Engineer: The target is a glutaredoxin domain-containing protein from Stephania, possibly just one domain of it: MRLLRSGGGDTGVVIFSKSTCCMCHTVKVLFEGIGVHPIVHEIDQISNEGKNIEKALMALAAGSGSTAAVPAVFIGGAYVGSTNEVMSMHLGGSLLPLLL

The starting nanobody, numbered sequentially along its chain, is: QVQLVESGGGSVQAGGSLRLSCAASGYTDDNYTIAWFRQAPGKGDERVAVIAIRFGFTNYADSVKGRFTISQDNAKNTVYLQMNSLKPEDTALYYCASFQYSPEHKLTANWGQGTQVTVSS

Predicted structure:
Amino acid sequence: MRLLRSGGGDTGVVIFSKSTCCMCHTVKVLFEGIGVHPIVHEIDQISNEGKNIEKALMALAAGSGSTAAVPAVFIGGAYVGSTNEVMSMHLGGSLLPLLL
Amino acid sequence: QVQLVESGGGSVQAGGSLRLSCAASGYTDDNYTIAWFRQAPGKGDERVAVIAIRFGFTNYADSVKGRFTISQDNAKNTVYLQMNSLKPEDTALYYCASFQYSPEHKLTANWGQGTQVTVSS
Repeated sequence: MRLLRSGGGDTGVVIFSKSTCCMCHTVKVLFEGIGVHPIVHEIDQISNEGKNIEKALMALAAGSGSTAAVPAVFIGGAYVGSTNEVMSMHLGGSLLPLLL
Repeated sequence: QVQLVESGGGSVQAGGSLRLSCAASGYTDDNYTIAWFRQAPGKGDERVAVIAIRFGFTNYADSVKGRFTISQDNAKNTVYLQMNSLKPEDTALYYCASFQYSPEHKLTANWGQGTQVTVSS
């Protein structure tokens, strides 16, 4: 159900993912459950562009103790976090306001 | 053209404080994220803190939680890193980068040149 936002560009949800990533599926299902249809990019199935994207995402992930670049969640064009950050926002009630 | 310029680095004794600035220019909207990174000698890069400019969402590396604070002044298009209770292991080149998704370019990253922070015992 896509009722919380229309299509367009100002608050879209984008998930960078890999085909082997279990937590990427969890994050996608979380957004779908609240009525948002995220754009999902499978970066391990993209050739040279995927390698450049992965390098940037690895840099973003380097401070969390994780070696995984994904999931990486962008809302409205801005990076907001990975699994733990998105789940914390959801449980704390701050995720839905970012989407409206 | 997007540019990021860091300032505020220097030398300080352990237990001291420093405030770094990342001045961003060339953006026409607030739909991006600024991250602070550091590179210590002989170590890999570490993402220290992030702030999503439009939303004000922040996140920190475990190594700096409770000691560092990222903030922004939108009127000046500047992001700050307040570093308190500094330790010798915080010695590094600190640099900022911006990250923005758009459908046309997918993910764009822009990197600053960095400012040195040295914490002495």

Analyst: Every structure and binding outcome here comes from computed predictions, not measurements.

Engineer: If we make Q100K and L107F in CDR3 for the first trial, do we lose affinity?

Analyst: No, we are predicted to gain it. The binder's Leu107 sits against the target's Ile53, Ala56, Leu57 and Phe74, and phenylalanine keeps these neighbours while also reaching Phe16. Lys100, like the glutamine before it, only grazes the target. Fuller filling of a hydrophobic patch is a plausible cause, though the substitutions are not tested apart. Both enter the working design.

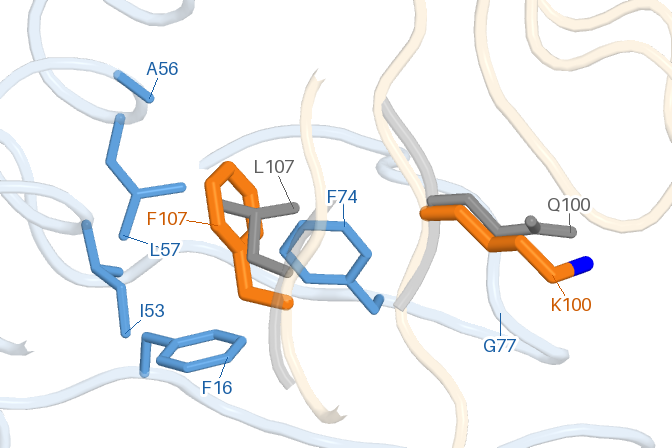
L107F and Q100K near target Phe16, Ile53, Leu57 and Phe74, with old side chains gray, new ones orange and target residues blue. In every panel, a dashed line is a polar contact in that particular model; the text counts only contacts that most of the models share.

Engineer: Does binding get worse or better with F55N in CDR2?

Analyst: Much worse, most likely. The binder's Phe55 rests on the target's Ile75, Val80 and Leu98, while asparagine merely brushes Leu98. A small polar amide seems a poor cover for this greasy surface. Phe55 stays.

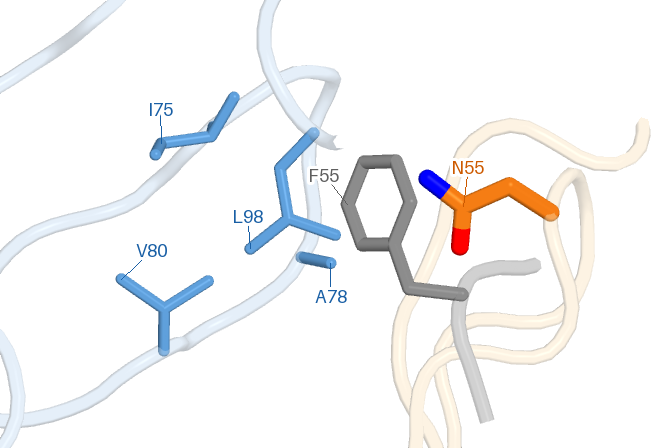
F55N beside target Ile75, Val80 and Leu98.

Engineer: Does pairing F57E in CDR2 with P103T in CDR3 leave binding unchanged?

Analyst: No, predicted binding goes down. The binder's Phe57 lies across the target's Val80, Glu85 and Met89. Glutamate retains only Met89 and brings a negative charge toward Glu85. That may outweigh the backbone hydrogen bond that the binder's Thr103 gains with the target's Asp10. Neither substitution is kept.

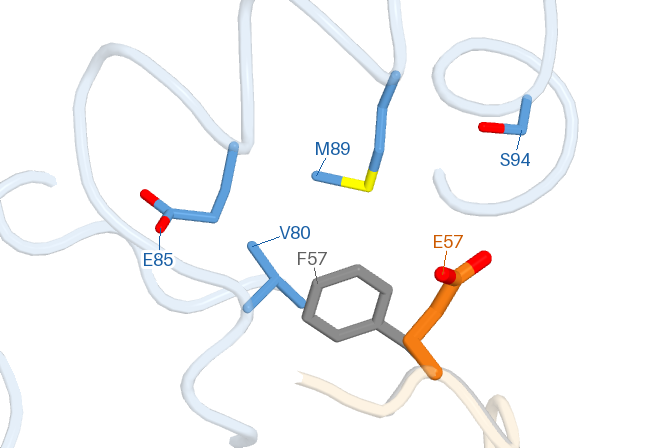
F57E with target Val80, Glu85 and Met89.

Engineer: Are S102T and P103R, both in CDR3, bad news for binding?

Analyst: No, the predictions make them good news. Neither original residue has a lasting contact with the target. Now the binder's Arg103 forms a salt bridge with Asp10 in a target loop, while its Thr102 skims and its Tyr101 leans on the target's Thr11. Charge complementarity may help, though the credit belongs to the pair. Both join the working design.

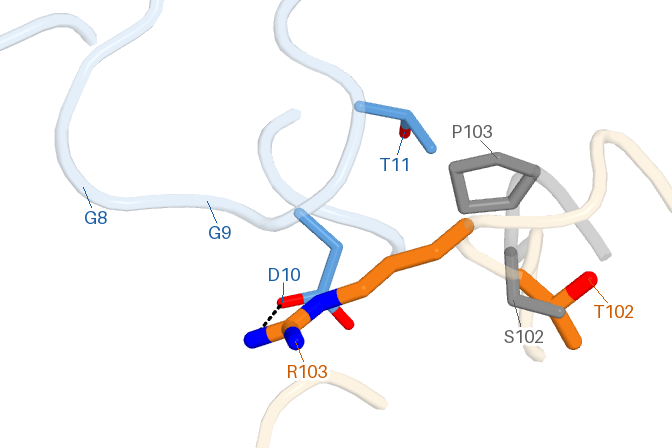
P103R and S102T next to target Gly9, Asp10 and Thr11.

Engineer: If we make R103K at that same position, do we lose affinity?

Analyst: No, predicted affinity is about the same. Lysine gives up the salt bridge to the target's Asp10 and settles against Thr11. That particular bridge therefore looks dispensable, although a positive charge nearby may still be useful. The working design retains Arg103.

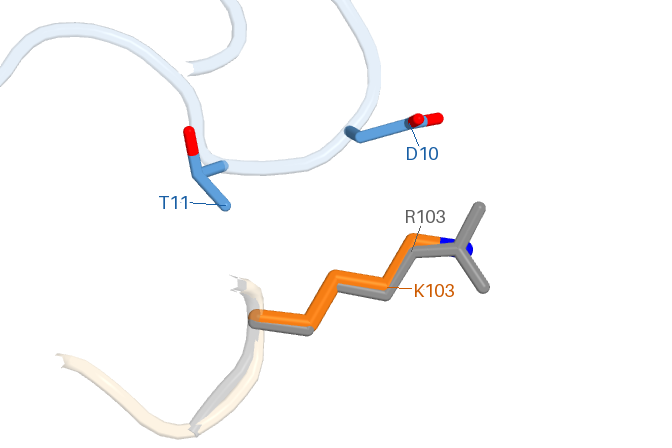
R103K with target Asp10 and Thr11.

Engineer: Is binding worse or better with A35W in CDR1 and Y101H in CDR3?

Analyst: Far worse, by prediction, and the binder cannot be placed reliably. Its Tyr101 normally nestles among the target's Thr11, Val14, Phe16 and Phe74, with a hydrogen bond to His41 and a backbone one to Gly77. Histidine offers less hydrophobic surface. Tryptophan, meanwhile, adds great bulk where the binder's Ala35 just reaches the target's Leu60. Either could be responsible, and both are dropped.

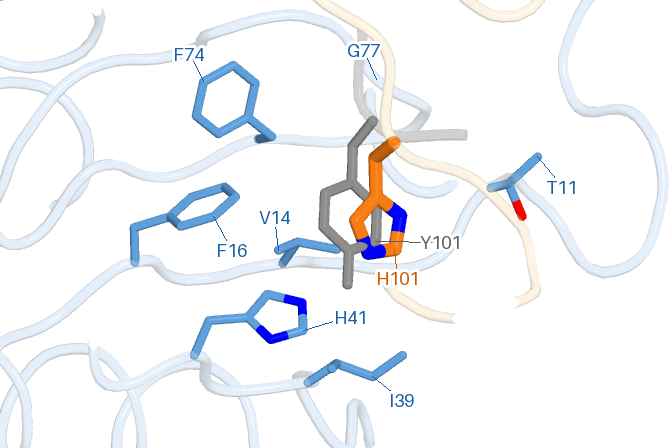
Y101H with target Val14, Phe16, His41 and Phe74.

Engineer: Do F55Y and N59R in CDR2 leave binding unchanged?

Analyst: Yes, roughly unchanged in the predictions. The binder's Tyr55 keeps a ring against the target's Ile75 and Leu98, trades Val80 for Ala78 and hydrogen-bonds to the Ile75 backbone. At binder position 59, a hydrogen bond to the target's Glu85 gives way to one with the Val80 backbone, with arginine lying along Glu85. These look like even exchanges, and neither is adopted.

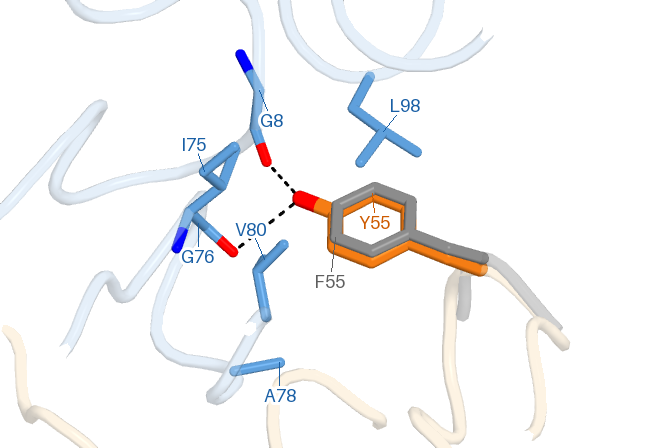
F55Y near target Ile75, Ala78, Val80 and Leu98.

Engineer: Would Y32W in CDR1 with F57L in CDR2 be bad news?

Analyst: Yes, very bad news for predicted binding. The binder's Leu57 holds on to the target's Val80 but misses Glu85 and Met89, suggesting that it lacks the ring's reach. Its Trp32, like the tyrosine it replaces, hardly meets the target. The binder's Asn31 gains a hydrogen bond to the target's Gly76 backbone, but the pair is discarded.

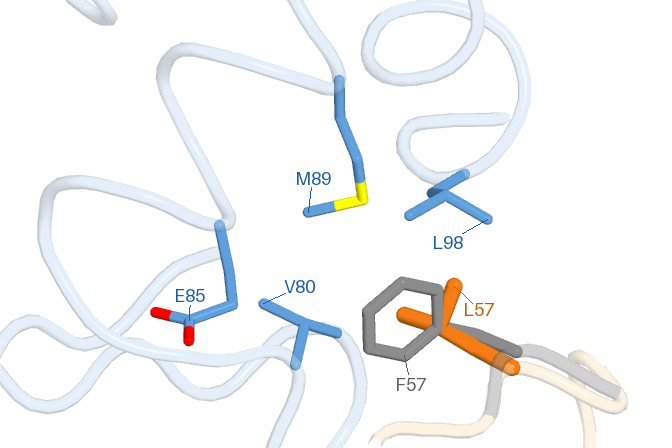
F57L with target Val80, Glu85 and Met89.

Engineer: If we make K100R and Y101K in CDR3, does affinity drop?

Analyst: Yes, predicted affinity falls sharply, and no dependable complex emerges. Arginine conserves the charge at a binder position with only glancing contacts. Lysine, however, replaces the ring that sits among the target's Val14, Phe16 and Phe74 with a charged chain. That makes Y101K the likelier cause, though it is not isolated. We keep neither.

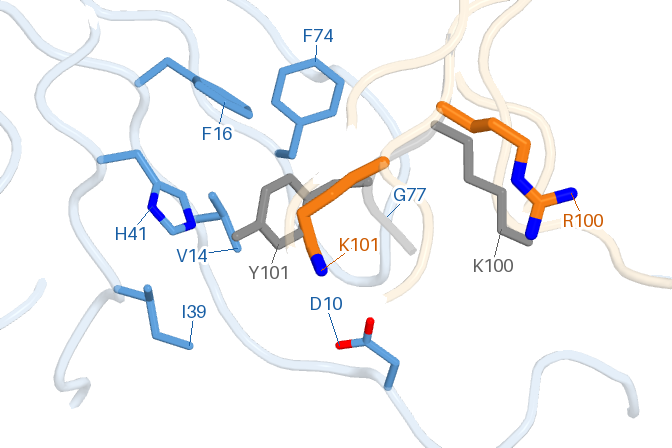
Y101K and K100R with target Val14, Phe16, Phe74 and Gly77.

Engineer: Does Y32R alone, in CDR1, make binding worse or better?

Analyst: Considerably worse, most likely. The binder's Tyr32 only brushes the target's Gly77 and Ala78, and arginine still brushes Ala78. Small gains and losses elsewhere do not explain a drop this large. Perhaps tyrosine supports the shape of the binder's own loops, so it stays for reasons the contacts cannot show.

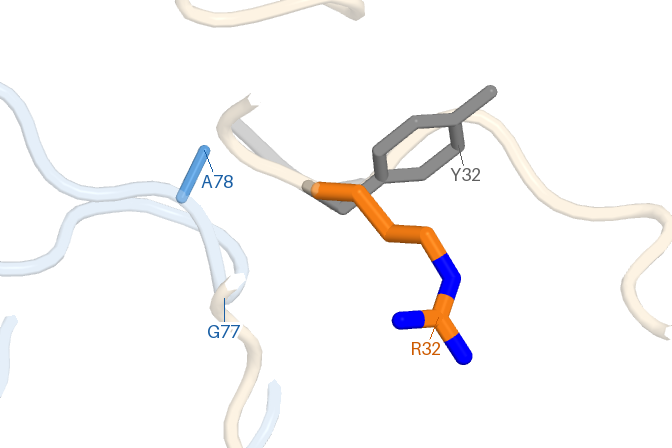
Y32R beside target Gly77 and Ala78.

Engineer: Is binding unchanged by T33I in CDR1 with F99Y in CDR3?

Analyst: No, computed binding goes down steeply, leaving no trustworthy arrangement of the complex. The binder's Thr33 touches the target's Tyr79 and hydrogen-bonds to its backbone, which an isoleucine side chain cannot do. Tyrosine also adds a polar hydroxyl where the binder's Phe99 meets the target's Leu60. Either might disturb the fit, and both are set aside.

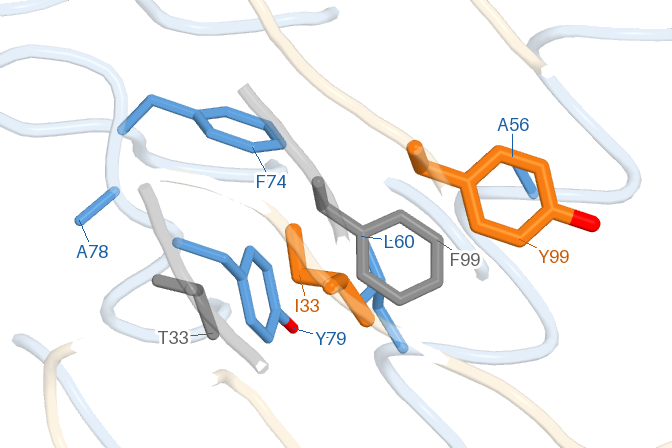
F99Y and T33I near target Leu60 and Tyr79.

Engineer: Are D29H in CDR1 and R103Y in CDR3 bad news for the binder?

Analyst: Yes, a large loss is predicted. Replacing the binder's Asp29 removes a like charge near the target's Asp10, which ought to help, but histidine finds no stable partner. The binder's Tyr103 rests on the target's Gly9 and cannot form the Asp10 salt bridge. Since lysine also does without that bridge, losing the positive charge is the better guess, though D29H may contribute. Neither is retained.

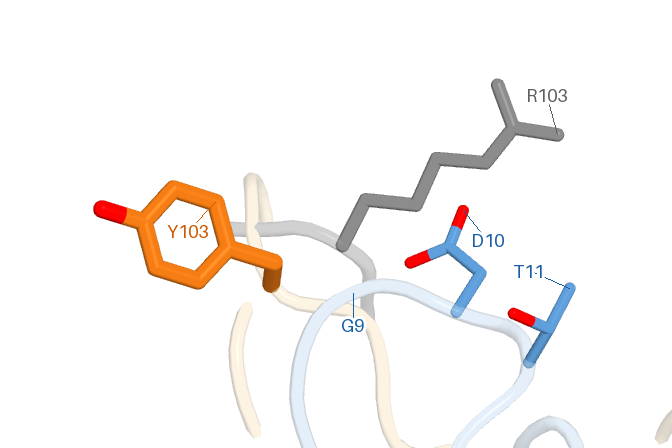
R103Y with target Gly9, Asp10 and Thr11.

Engineer: If we make V50Y in CDR2, do we lose affinity?

Analyst: No, modelled affinity rises. The binder's Val50 scarcely reaches the target's Leu60. Tyrosine extends to a target strand, lying against Tyr79 and Val80 and hydrogen-bonding to the Val80 backbone. It appears to fill unused space while giving its hydroxyl a partner. The binder's Tyr101 loses touch with the target's Thr11, yet V50Y enters the working design.

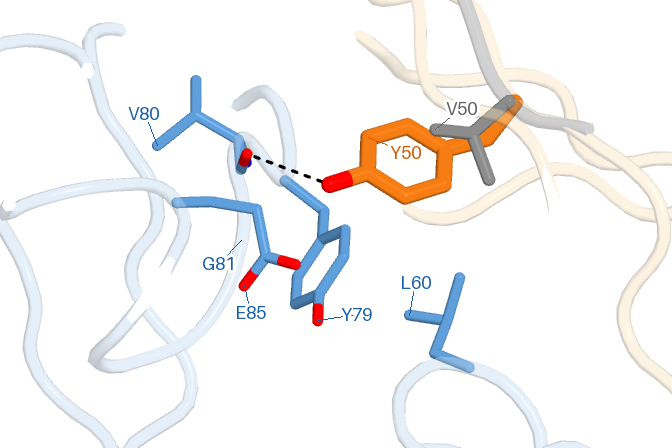
V50Y with target Leu60, Tyr79 and Val80.

Engineer: Does binding get worse or better with F99Y and F107W in CDR3?

Analyst: Much worse, most likely, and the binder docks differently. Its Trp107 leaves the patch around the target's Phe16, Ile53 and Leu57 for Met1, Leu4, Ala78, Val80 and Leu98. Its Tyr99 moves from the target's Leu60 to Leu3, Gly76 and Ala78, hydrogen-bonding to the Gly76 backbone. The enlarged side chains may no longer fit the original site. Both phenylalanines stay.

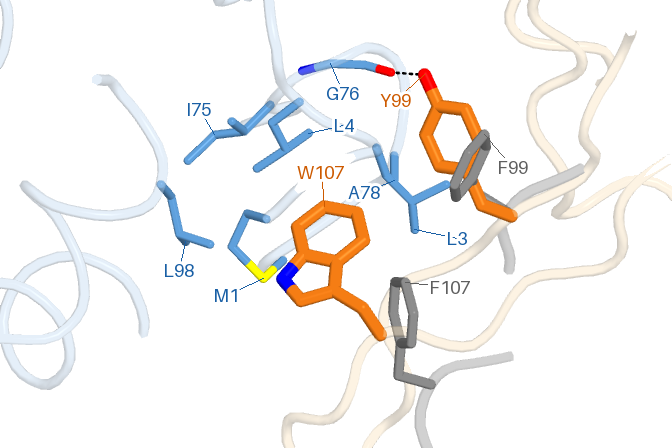
F107W and F99Y near target Met1, Leu3, Leu4 and Ala78, with the old binder laid onto the new pose.

Engineer: Do F99T and Y101W in CDR3 leave binding where it is?

Analyst: No, predicted binding drops heavily, with no credible placement on the target. Threonine removes the ring that meets the target's Leu60, while tryptophan must fit a larger one among Val14, Phe16 and Phe74. Lost packing, crowding or both could be at work. The working design is unchanged.

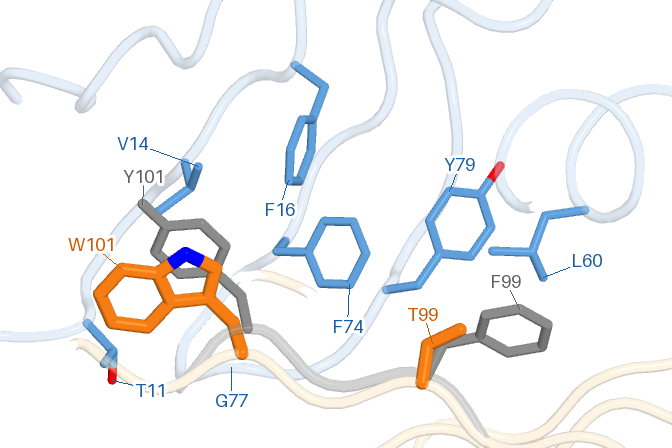
Y101W and F99T near target Val14, Phe16, Leu60 and Phe74, with the variant laid onto the earlier design's pose.

Engineer: Is A35K in CDR1 bad news?

Analyst: Yes, very bad in the predictions, which settle on no convincing complex. The binder's Ala35 makes only light contact with the target's Leu60, but that need not mean there is room to spare. This substitution alone causes the loss, and together with the earlier tryptophan variant it suggests a tight space needing a small residue. Alanine remains.

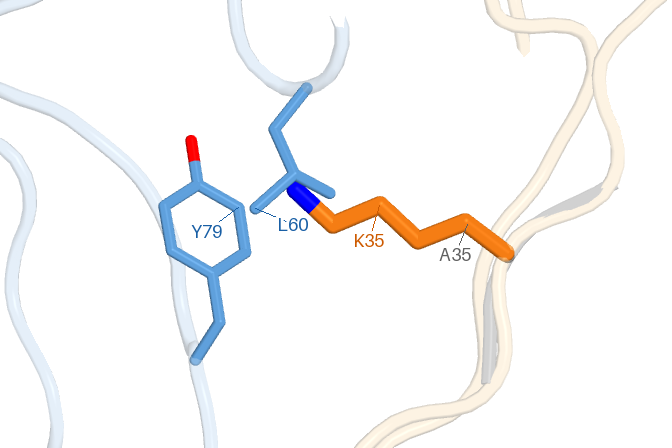
A35K near target Leu60 and Tyr79, with the variant laid onto the earlier design's pose.

Engineer: If we make T33S in CDR1 and R103I in CDR3, do we lose affinity?

Analyst: Yes, affinity is expected to fall. The binder's Ser33 preserves both the contact with the target's Tyr79 and the hydrogen bond to its backbone. Its Arg103, which by now only skims the target's Gly9 and Asp10, becomes an isoleucine against Thr11, while its Arg54 picks up a salt bridge to Asp10. The contacts offer no clear explanation, though the missing charge or threonine methyl might matter. Neither substitution is kept.

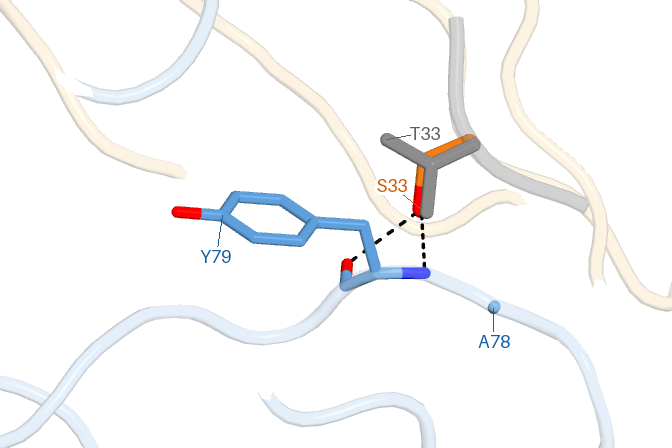
T33S beside target Ala78 and Tyr79.

Engineer: Is binding worse or better with T33V in CDR1 and Y50F in CDR2?

Analyst: Far worse, most likely, and the binder's position becomes uncertain. Each substitution roughly preserves shape but removes a hydroxyl, so the side chains can no longer hydrogen-bond to the target backbone at Tyr79 and Val80. That suggests this strand needs polar partners as well as a snug fit, though the two effects are not separated. Both hydroxyls stay.

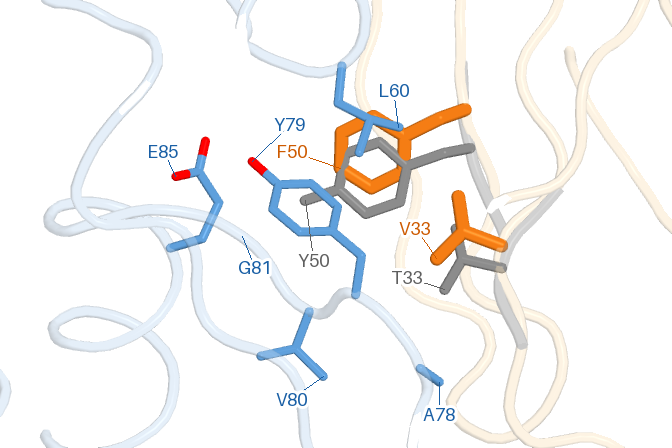
Y50F and T33V with target Tyr79, Val80 and Gly81.

Engineer: Do F99S and F107I in CDR3 leave binding unchanged?

Analyst: No, predicted binding goes down. The binder's Ser99 still meets the target's Leu60, but its Ile107 keeps only Phe16, Leu57 and Phe74, losing Ile53 and Ala56. The framework's Phe37 and Arg47 also lose packing against the target's Ala59 and Leu60. Smaller side chains seem to loosen the hold on this helix despite new contacts elsewhere, so neither is adopted.

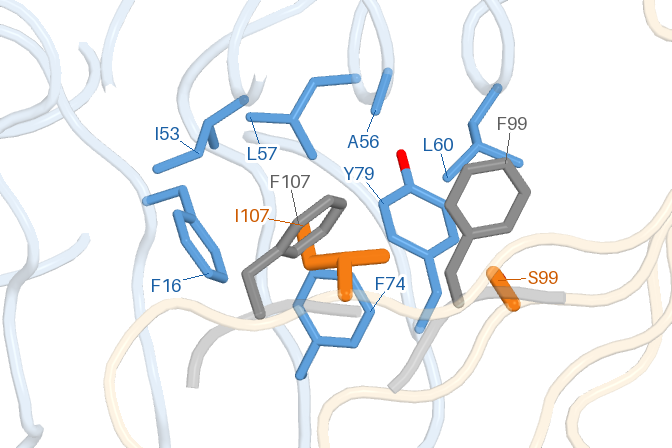
F107I and F99S with target Phe16, Ile53, Ala56, Leu57 and Leu60.

Engineer: Which design comes out best overall?

Analyst: The working design with V50Y, Q100K, S102T, P103R and L107F. It has a confidently modelled interface and is predicted to bind far better than the starting nanobody. Its sequence is: QVQLVESGGGSVQAGGSLRLSCAASGYTDDNYTIAWFRQAPGKGDERVAYIAIRFGFTNYADSVKGRFTISQDNAKNTVYLQMNSLKPEDTALYYCASFKYTREHKFTANWGQGTQVTVSS

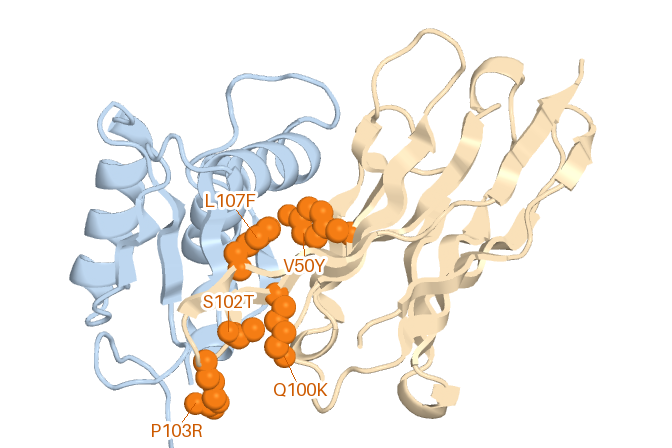
The whole final complex, with the target pale blue, the binder pale orange and side chains that differ from the start as orange spheres.

Engineer: What does this target want from a binder?

Analyst: The predictions favor well-fitted aromatic rings over its hydrophobic surfaces. In CDR3, Tyr101 covers the target's Val14, Phe16 and Phe74, Phe107 spans from Phe16 and Phe74 to the Ile53 helix, and Phe99 meets Leu60. The framework's Phe37 and Arg47 support that same helix. In CDR2, Phe55 and Phe57 cover the target's Ile75, Val80, Met89 and Leu98, with tyrosine apparently tolerated at 55.

They also favor hydroxyls at binder positions 33 and 50, which hydrogen-bond to the target backbone at Tyr79 and Val80. More tentatively, they favor a positive residue at binder position 103, near the target's Asp10.

They argue against a small polar residue at binder position 55, arginine at 32 and a long charged side chain at 35. Shrinking, enlarging or charging the rings at 57, 99, 101 and 107 also looks unfavorable, although that evidence comes from paired substitutions.